# Side-chain swaps in a minibinder against a Sphingomonas diguanylate cyclase

How can a small helical protein cover a surface that mixes greasy leucines, polar strand backbone and charges of both signs? This site on a Sphingomonas diguanylate cyclase posed that problem, since burying hydrocarbon is generally favorable while burying an unpartnered polar group is costly. All structures and binding outcomes here were predictions, with no measurements behind them.

Target sequence: MTTPSEIDREELRNLRLLGEYCSDVIATVNAEMIFSYISPSVERLFGWPVEAALGHSIAEFVVAEDLPEIAAATAQLRAGQIRSATVTVRIRRYDGTLVWTEITSRPVGGPTLDGLGERAVVIRDISERKLLEDQLIAMAMKDGLTGLANRRAFDIALAKAWTQVKTMKNQMSLLLLDVDHFKEFNDSYGHQTGDDCLRAIATALQALPLSSDDIVARYGGEELAIVLAQGGADWAADIGQRACDAVRGLQLPHRHAPTDARILTISVGAATVLWRHGGSAEMPHALIASADRALYLAKKSGRNQVCTGLVLGASG

Starting binder: PDIGKMTPEELPDYFKKLKINPELTRVYFKDSALAKKADGKDREFYQMNMINATKGMISILKEI

Modelled complex:
Amino acid sequence: MTTPSEIDREELRNLRLLGEYCSDVIATVNAEMIFSYISPSVERLFGWPVEAALGHSIAEFVVAEDLPEIAAATAQLRAGQIRSATVTVRIRRYDGTLVWTEITSRPVGGPTLDGLGERAVVIRDISERKLLEDQLIAMAMKDGLTGLANRRAFDIALAKAWTQVKTMKNQMSLLLLDVDHFKEFNDSYGHQTGDDCLRAIATALQALPLSSDDIVARYGGEELAIVLAQGGADWAADIGQRACDAVRGLQLPHRHAPTDARILTISVGAATVLWRHGGSAEMPHALIASADRALYLAKKSGRNQVCTGLVLGASG
Amino acid sequence: PDIGKMTPEELPDYFKKLKINPELTRVYFKDSALAKKADGKDREFYQMNMINATKGMISILKEI
Repeated sequence: MTTPSEIDREELRNLRLLGEYCSDVIATVNAEMIFSYISPSVERLFGWPVEAALGHSIAEFVVAEDLPEIAAATAQLRAGQIRSATVTVRIRRYDGTLVWTEITSRPVGGPTLDGLGERAVVIRDISERKLLEDQLIAMAMKDGLTGLANRRAFDIALAKAWTQVKTMKNQMSLLLLDVDHFKEFNDSYGHQTGDDCLRAIATALQALPLSSDDIVARYGGEELAIVLAQGGADWAADIGQRACDAVRGLQLPHRHAPTDARILTISVGAATVLWRHGGSAEMPHALIASADRALYLAKKSGRNQVCTGLVLGASG
Repeated sequence: PDIGKMTPEELPDYFKKLKINPELTRVYFKDSALAKKADGKDREFYQMNMINATKGMISILKEI
């Protein structure tokens, strides 16, 4: 026979089990945002002992830069503009590491004249969602054939390097690279062999002694680009020469290459910008134009070589 | 010192002798040699690189 106390006991056991095995932290906070209850899952998920959280403000665990989002959501709840608020904020685990969370807050009962009373709060670890989102973004920033950065990633990297030059009074360089006689290569060997050639070139360029701030990208069909976020004209010329040497070292046969070696080569146009007090969208255009002109000259001068240009950034 | 009286044409040799900025010096003299062999828009490109190197040298001297 089931009595009211047996039903209450079973319901309590079920709630305790949910609190222990839930992937979320379930809590209540008072009007001052102080935890009045927090489920035991907080220790498993965030490492906090329950007693370390009780009596403390949820704001103590949120990264300071993210607190305005909580304040805005609280104000909307207080005004009755919304019945529930969800914010995405970083919480500090007990070991000091940060984790992205989604916090959903809902008042217990209706709004009051003096503000919010007690609120039910659900804290969800969204690390897996963030990881999957980052993986999708990374896939959208890669060229499918070569694994190099794509044009979108190139544009972002160029803009980032530009901002750094403007801020730090550093130098940056852009290299534009073309595969010499690539149309004739494809006509002779087929497009699948041409694709294998682009993959081999991409691998060789990624092996260059680049920094973590530098990027190698597929700029177009047979056009490649390198952004050197630091270093000057000598470094750009050295990297360009190393690129030419690396591709030549692949010894890829090209029966219609006009050289005695009958191998596939690349040509490089490098441009370096220095010393700016201000910048505009025109500065990346001027750097691209200089590198493009240098590439043209490298081809006109016999291919399989580097030509360079120098650009001054606009002063203030 | 006589730096304030130096013409822009004298700066590259000055930088070369004193090794003030070897990189700009190499740009200037490399493109000077290339400009002598080029004509038309090709020469103009090399000459613009020389002009930019000289402007960079002037900027460096103003900061010293």

Each round altered the running best, initially this 64-residue design. Residues numbered up to 64 are the binder's, and all higher numbers are the target's.

## Round 1: Gln23, Met45 and Gln55

The first round put glutamine in place of Glu23, methionine in place of Phe45 and glutamine in place of Lys55. Glu23, on the binder's second helix, had hydrogen-bonded to the backbone of Ala233 and Asp234. On the third helix, Phe45 had nestled against Arg293, Ala294, Leu297, Thr308 and Gly309, and Lys55 against Leu312.

Relative to the running best, these swaps made the predicted interaction far weaker. No reliable binding pose emerged, and the loss could not be assigned to one swap.

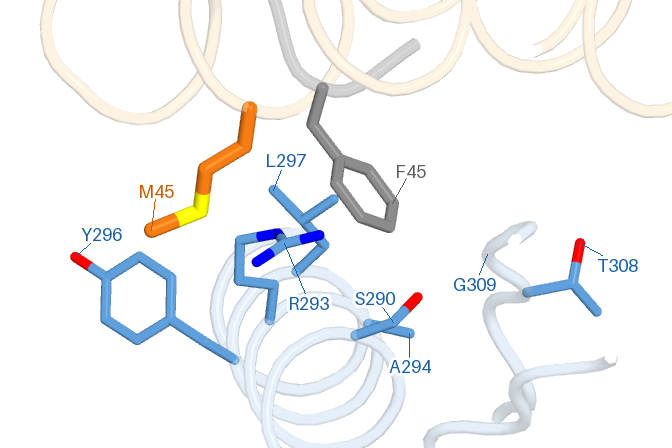
Methionine (orange) in place of Phe45 (gray), with target residues in blue, including Arg293, Ala294 and Leu297. Throughout, dashed lines are the polar contacts of just the one model drawn; the text follows the consensus of the predictions, so the two can differ.

## Round 2: Trp42

Next came tryptophan in place of Asp42, a third-helix residue that had formed salt bridges with Arg293 and Lys300 and rested on Leu297.

Here the swap sharply lowered modelled binding, leaving the binder's placement uncertain. A neutral indole cannot form those salt bridges, and its bulk may also have been hard to accommodate.

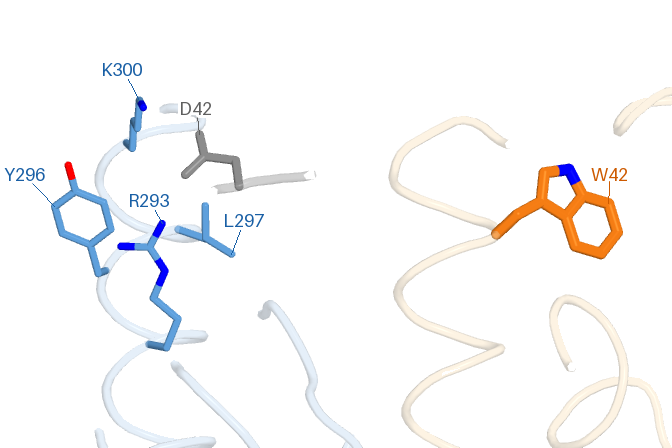
Tryptophan in place of Asp42, overlaid on the earlier pose beside Arg293, Leu297 and Lys300.

## Round 3: Leu45

Leucine in place of Phe45 changed only the ring that had spanned the target's helix at Ala294 and its strand at Gly309.

The expected affinity trailed that of the running best by a wide margin, with no dependable pose. Hydrophobicity alone seemed insufficient, perhaps because a smaller, branched side chain could not cover the same surface as a flat ring.

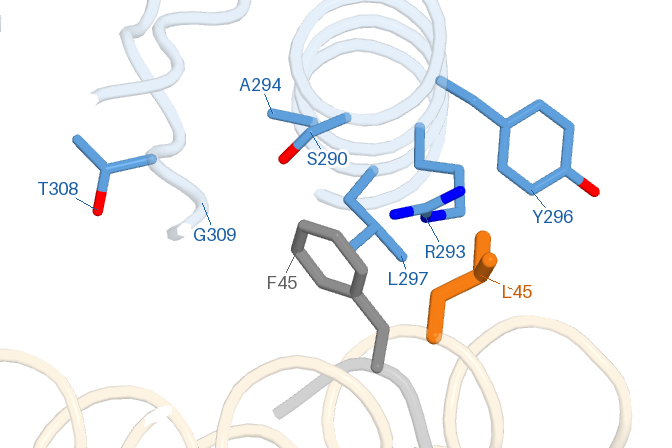
Leucine in place of Phe45, near Arg293, Ala294, Leu297 and Gly309.

## Round 4: Asn31 and Glu59

This round combined asparagine in place of Asp31 with glutamate in place of Ser59. Asp31, on the second helix, had grazed Thr308, while Ser59, on the third, had no consistent partner.

Predicted affinity diminished versus the running best. Asn31 still grazed Thr308, and Glu59 lay against Arg276 and His277 without a salt bridge. These contacts did not explain the decline.

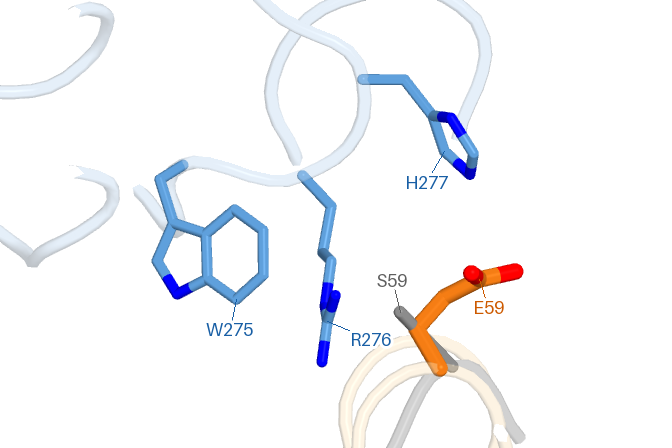
Glutamate in place of Ser59, beside Trp275, Arg276 and His277.

## Round 5: Gln23 and Glu42

Glutamine in place of Glu23 accompanied glutamate in place of Asp42. Glu23 had bonded to target backbone despite the nearby negative charge of Asp234, and Asp42 had paired with both Arg293 and Lys300.

The computed effect on binding was unfavorable. Gln23 hydrogen-bonded to Gln171 and the Ala233 backbone but lost the bond to Asp234, while Glu42 kept only the Lys300 salt bridge. Either loss could have outweighed any relief from charge repulsion.

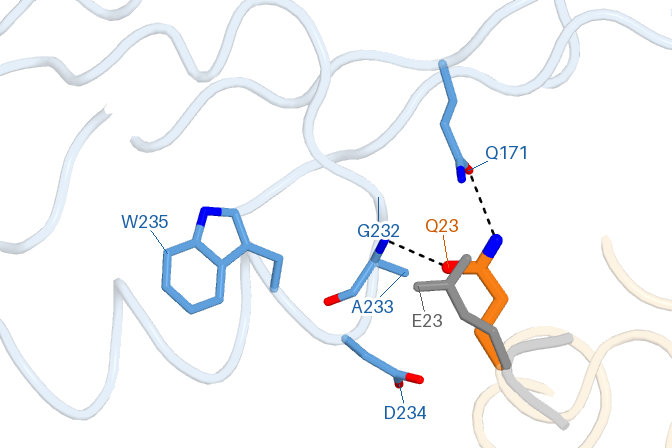
Glutamine in place of Glu23, near Gln171, Ala233 and Asp234.

## Round 6: Met49

Methionine went in place of Asn49, which had reached from the third helix to lie on Gly309 and hydrogen-bond to the backbone of Thr308 and Leu310.

The swap made the modelled interaction much weaker than the running best's, and no convincing pose remained. An amide can both donate and accept hydrogen bonds, so methionine probably left the strand's polar groups unsatisfied.

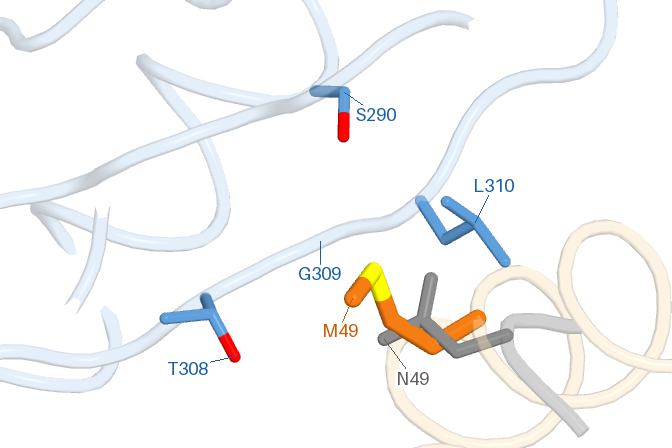
Methionine in place of Asn49, overlaid on the earlier pose by Thr308, Gly309 and Leu310.

## Round 7: His26

Histidine in place of Arg26 altered a second-helix residue that had formed a salt bridge with Asp234.

Here the swap kept predicted binding about steady. His26 hydrogen-bonded to Asp234, although Glu23 lost its packing against Ala233. A polar partner for Asp234 apparently sufficed, but with no clear gain, Arg26 stayed.

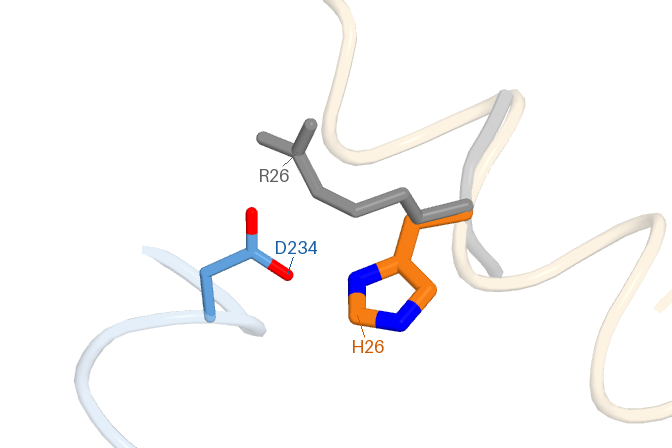
Histidine in place of Arg26, next to Asp234.

## Round 8: Met45 and Arg49

This round used methionine in place of Phe45 and arginine in place of Asn49. A helical turn apart, both original residues had contacted Thr308 and Gly309.

The computed affinity fell far short of the running best's, and the binder could not be placed with confidence. Losing the ring and the amide together plausibly undermined the center of the interface.

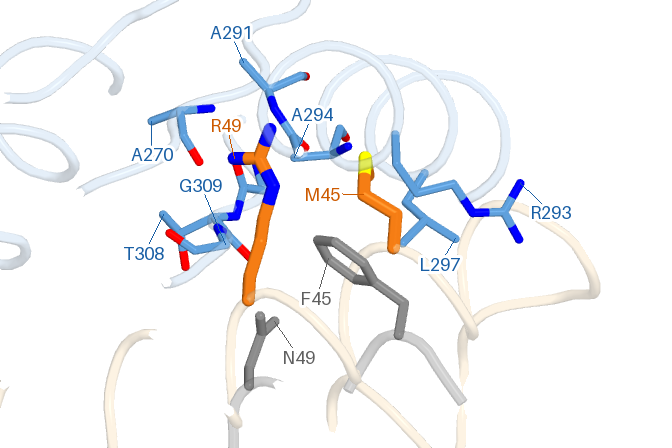
Methionine in place of Phe45 and arginine in place of Asn49, overlaid on the earlier pose near Ala294, Thr308 and Gly309.

## Round 9: Met15 and Ala56

Methionine in place of Phe15 came with alanine in place of Gly56. Phe15, on the first helix, had made no lasting target contact, and Gly56, on the third, had brushed Leu312.

Predicted affinity improved over the running best, and both swaps were carried forward. Met15 stayed off the interface, Ala56 lightly touched Leu274, Arg276 and Leu312, and Lys41 gained a backbone hydrogen bond with Arg293. Alanine favors helices more than glycine does and may have steadied this one, though neither swap was tested alone.

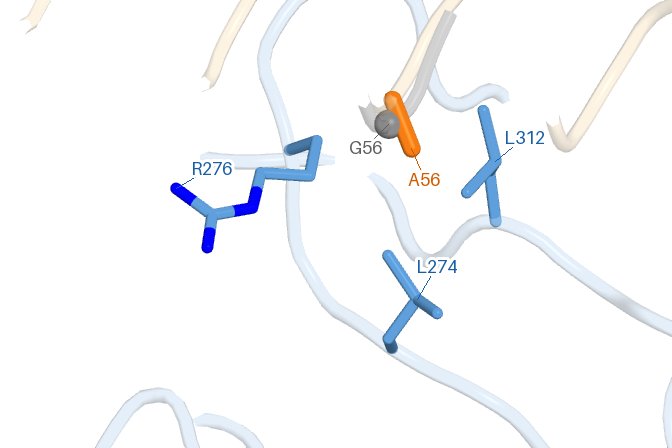
Alanine in place of Gly56, near Leu274, Arg276 and Leu312.

## Round 10: Leu29

Leucine went in place of Phe29, a second-helix residue without a regular target partner.

The modelled effect on binding was favorable, and Leu29 joined the running best. It made no steady target contact either, so the contacts offered no explanation. A change in the binder's internal packing was one possibility.

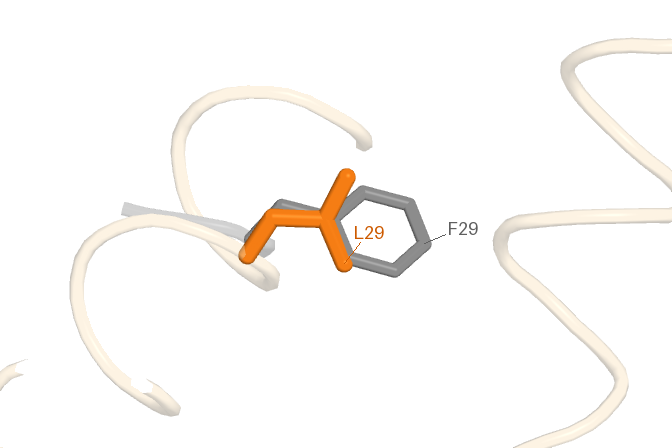
Leucine in place of Phe29, with no target residue near enough to draw.

## Round 11: Trp42, Trp45 and Arg53

The third helix received tryptophan in place of both Asp42 and Phe45, plus arginine in place of Ala53. Asp42 and Phe45 had both engaged Arg293 and Leu297, while Ala53 had just reached Leu310.

Relative to the running best, the trio made the predicted interaction far weaker, with no trustworthy pose. Crowding and lost salt bridges were likely causes. Since Trp42 had been damaging alone, the round said little about the other two swaps.

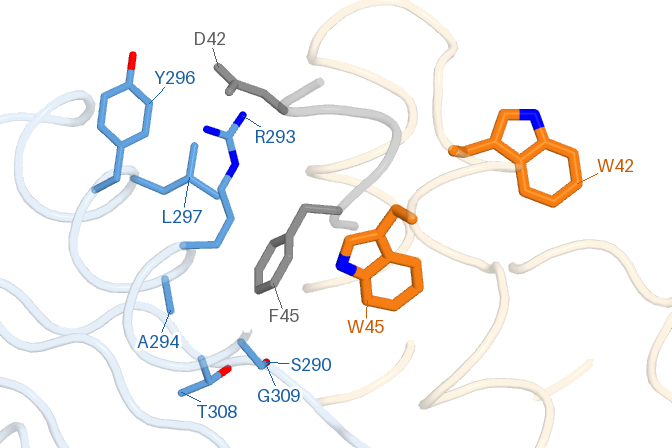
Tryptophans in place of Asp42 and Phe45, overlaid on the earlier pose near Arg293, Tyr296 and Leu297.

## Round 12: Ala24 and Phe56

Alanine in place of Leu24 was paired with phenylalanine in place of Ala56. Leu24, on the second helix, had skimmed Leu274 and Leu310, and Ala56 had brushed Leu274, Arg276 and Leu312.

Here the pair greatly lowered computed binding, and the pose was unresolved. Trimming Leu24 may have loosened local packing, or the ring at position 56 may have lacked room.

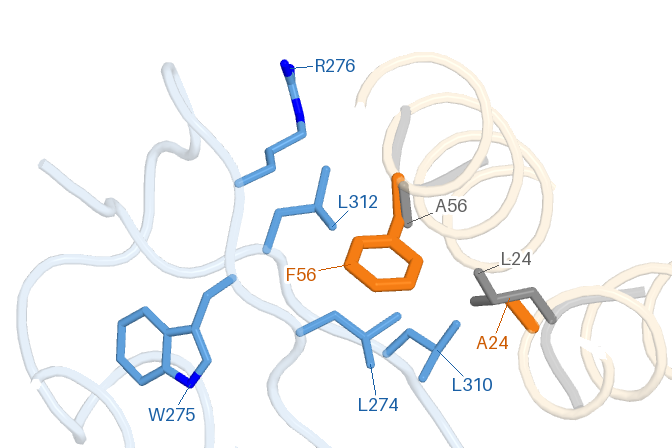
Alanine in place of Leu24 and phenylalanine in place of Ala56, near Leu274, Arg276, Leu310 and Leu312.

## Round 13: Arg23, Pro30 and Lys49

The swaps were arginine in place of Glu23, proline in place of Lys30 and lysine in place of Asn49. Glu23 had hydrogen-bonded to backbone at Ala233 and Asp234, Asn49 to backbone at Leu310, and Lys30 to Thr308.

The expected affinity lagged far behind the running best's, and no credible pose was found. All three sets of bonds were at risk, and proline might also have distorted the second helix.

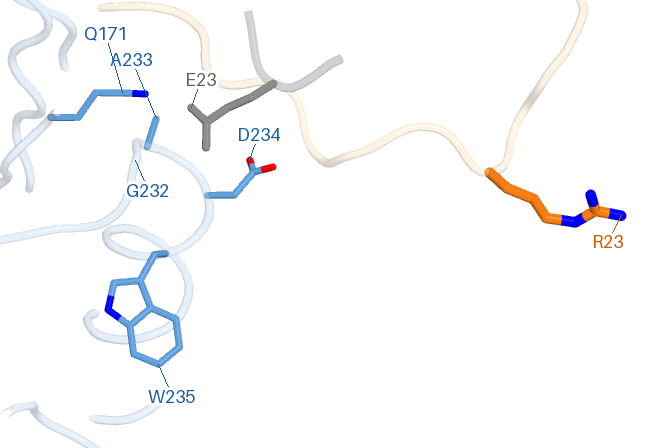
Arginine in place of Glu23, overlaid on the earlier pose near Gln171, Ala233 and Asp234.

## Round 14: Gln24 and Leu30

The second helix took glutamine in place of Leu24 and leucine in place of Lys30. Leu24 had lightly touched Leu274 and Leu310, and Lys30 had bonded to Thr308.

Modelled affinity was greatly diminished versus the running best, with no well-defined pose. Either mismatch could have mattered: a polar amide among leucines, or a hydrocarbon where a hydrogen bond had been.

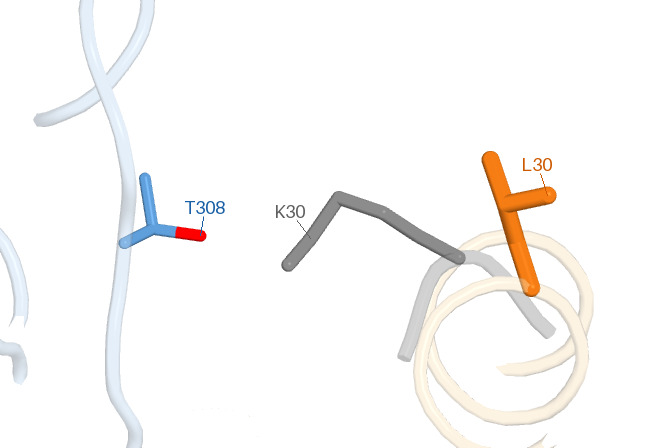
Leucine in place of Lys30, overlaid on the earlier pose beside Thr308.

## Round 15: Val12, Glu59 and Gln62

This round put valine in place of Pro12, glutamate in place of Ser59 and glutamine in place of Lys62. Ser59 by now rested against Arg276, whereas Pro12, on the first helix, and Lys62, on the third, had no persistent target contacts.

The predicted effect was favorable, and all three swaps were kept. Glu59 formed a salt bridge with Arg276 and hydrogen-bonded to the side chain and backbone of His277, while Val12 and Gln62 remained unengaged. Those bonds plausibly helped, but Glu59 had also featured in the decline of round 4, so its value may have depended on the surrounding sequence, or the other swaps may have contributed.

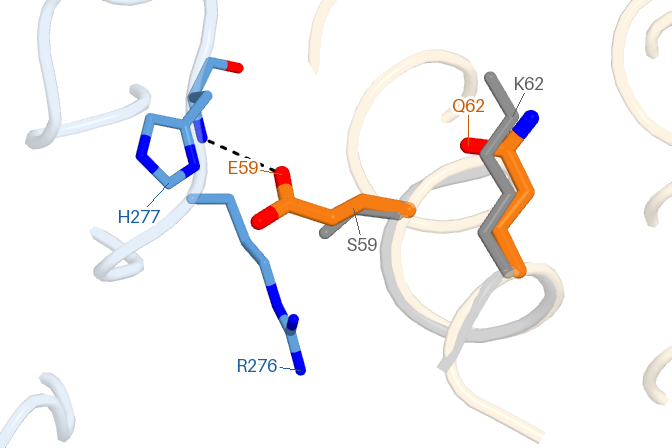
Glutamate in place of Ser59 and glutamine in place of Lys62, with Arg276 and His277.

## Round 16: Asp23

Aspartate in place of Glu23 shortened a side chain that had lain along Gly232, Ala233 and Asp234, bonding to the backbone of the latter two.

The swap made the computed interaction weaker than the running best's. Asp23 still bonded to Ala233 and touched Asp234, but lost the backbone bond there. With charge unchanged, shorter reach was the likely cause.

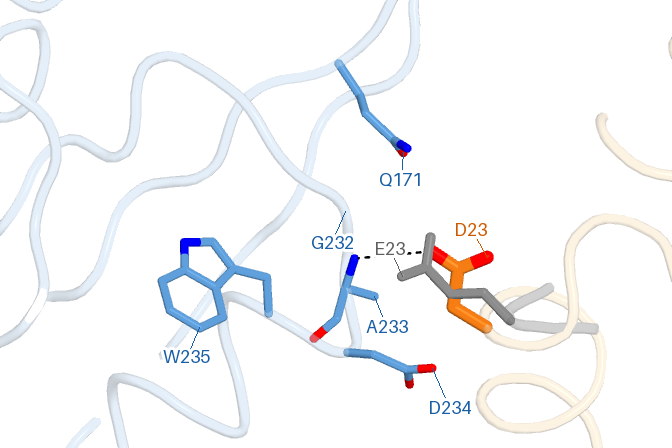
Aspartate in place of Glu23, beside Gly232, Ala233 and Asp234.

## Round 17: Ala31, Arg55 and Ile59

Alanine went in place of Asp31, arginine in place of Lys55 and isoleucine in place of Glu59. Asp31 had grazed Thr308, Lys55 had lain on Leu312 and bonded to the Gly278 backbone, and Glu59 had engaged Arg276 and His277.

Here the swaps lowered predicted binding steeply. Arg55 and Ile59 kept only their packing against Leu312 and Arg276, respectively. Ala31 had no steady contact, and Lys30 lost its bond to Thr308. The combined loss of polar contacts probably accounted for the drop.

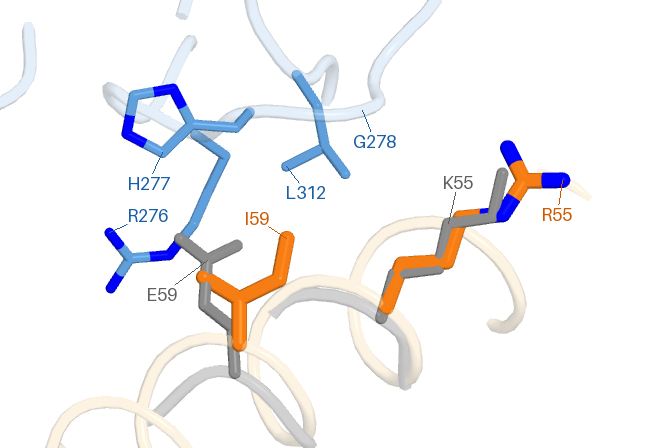
Isoleucine in place of Glu59 and arginine in place of Lys55, near Arg276, His277, Gly278 and Leu312.

## The design with Val12, Met15, Leu29, Ala56, Glu59 and Gln62

The best design overall came from round 15 and included the swaps of rounds 9 and 10. It was predicted to bind far better than the start, with a confidently modelled interface.

Final binder: PDIGKMTPEELVDYMKKLKINPELTRVYLKDSALAKKADGKDREFYQMNMINATKAMIEILQEI

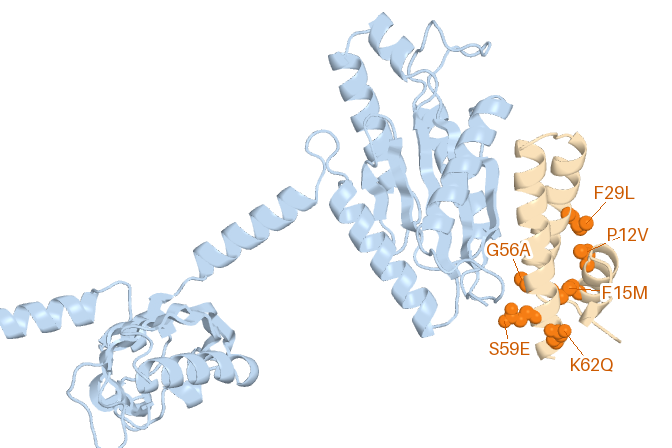
The final complex, with the target pale blue, the binder pale orange and side chains that differ from the start as orange spheres.

## What this target wanted from a binder

At the center, the predictions favored a short acid at position 42 between Arg293 and Lys300, a phenyl ring at 45, and asparagine at 49 for the strand backbone. Val27, Tyr46 and Asn52 covered nearby target leucines but were never varied.

Around that center, they favored glutamate's reach at 23 and a polar partner for Asp234 at 26, either arginine or histidine. Less certainly, because the swaps came in groups, they favored leucine at 24, hydrogen-bonding lysines at 30 and 55, a small alanine at 56, and glutamate at 59 facing Arg276 and His277.

The predictions argued against a bulky neutral residue at 42, aliphatic substitutes for the ring at 45, and swaps that gave up hydrogen bonds to the target's backbone.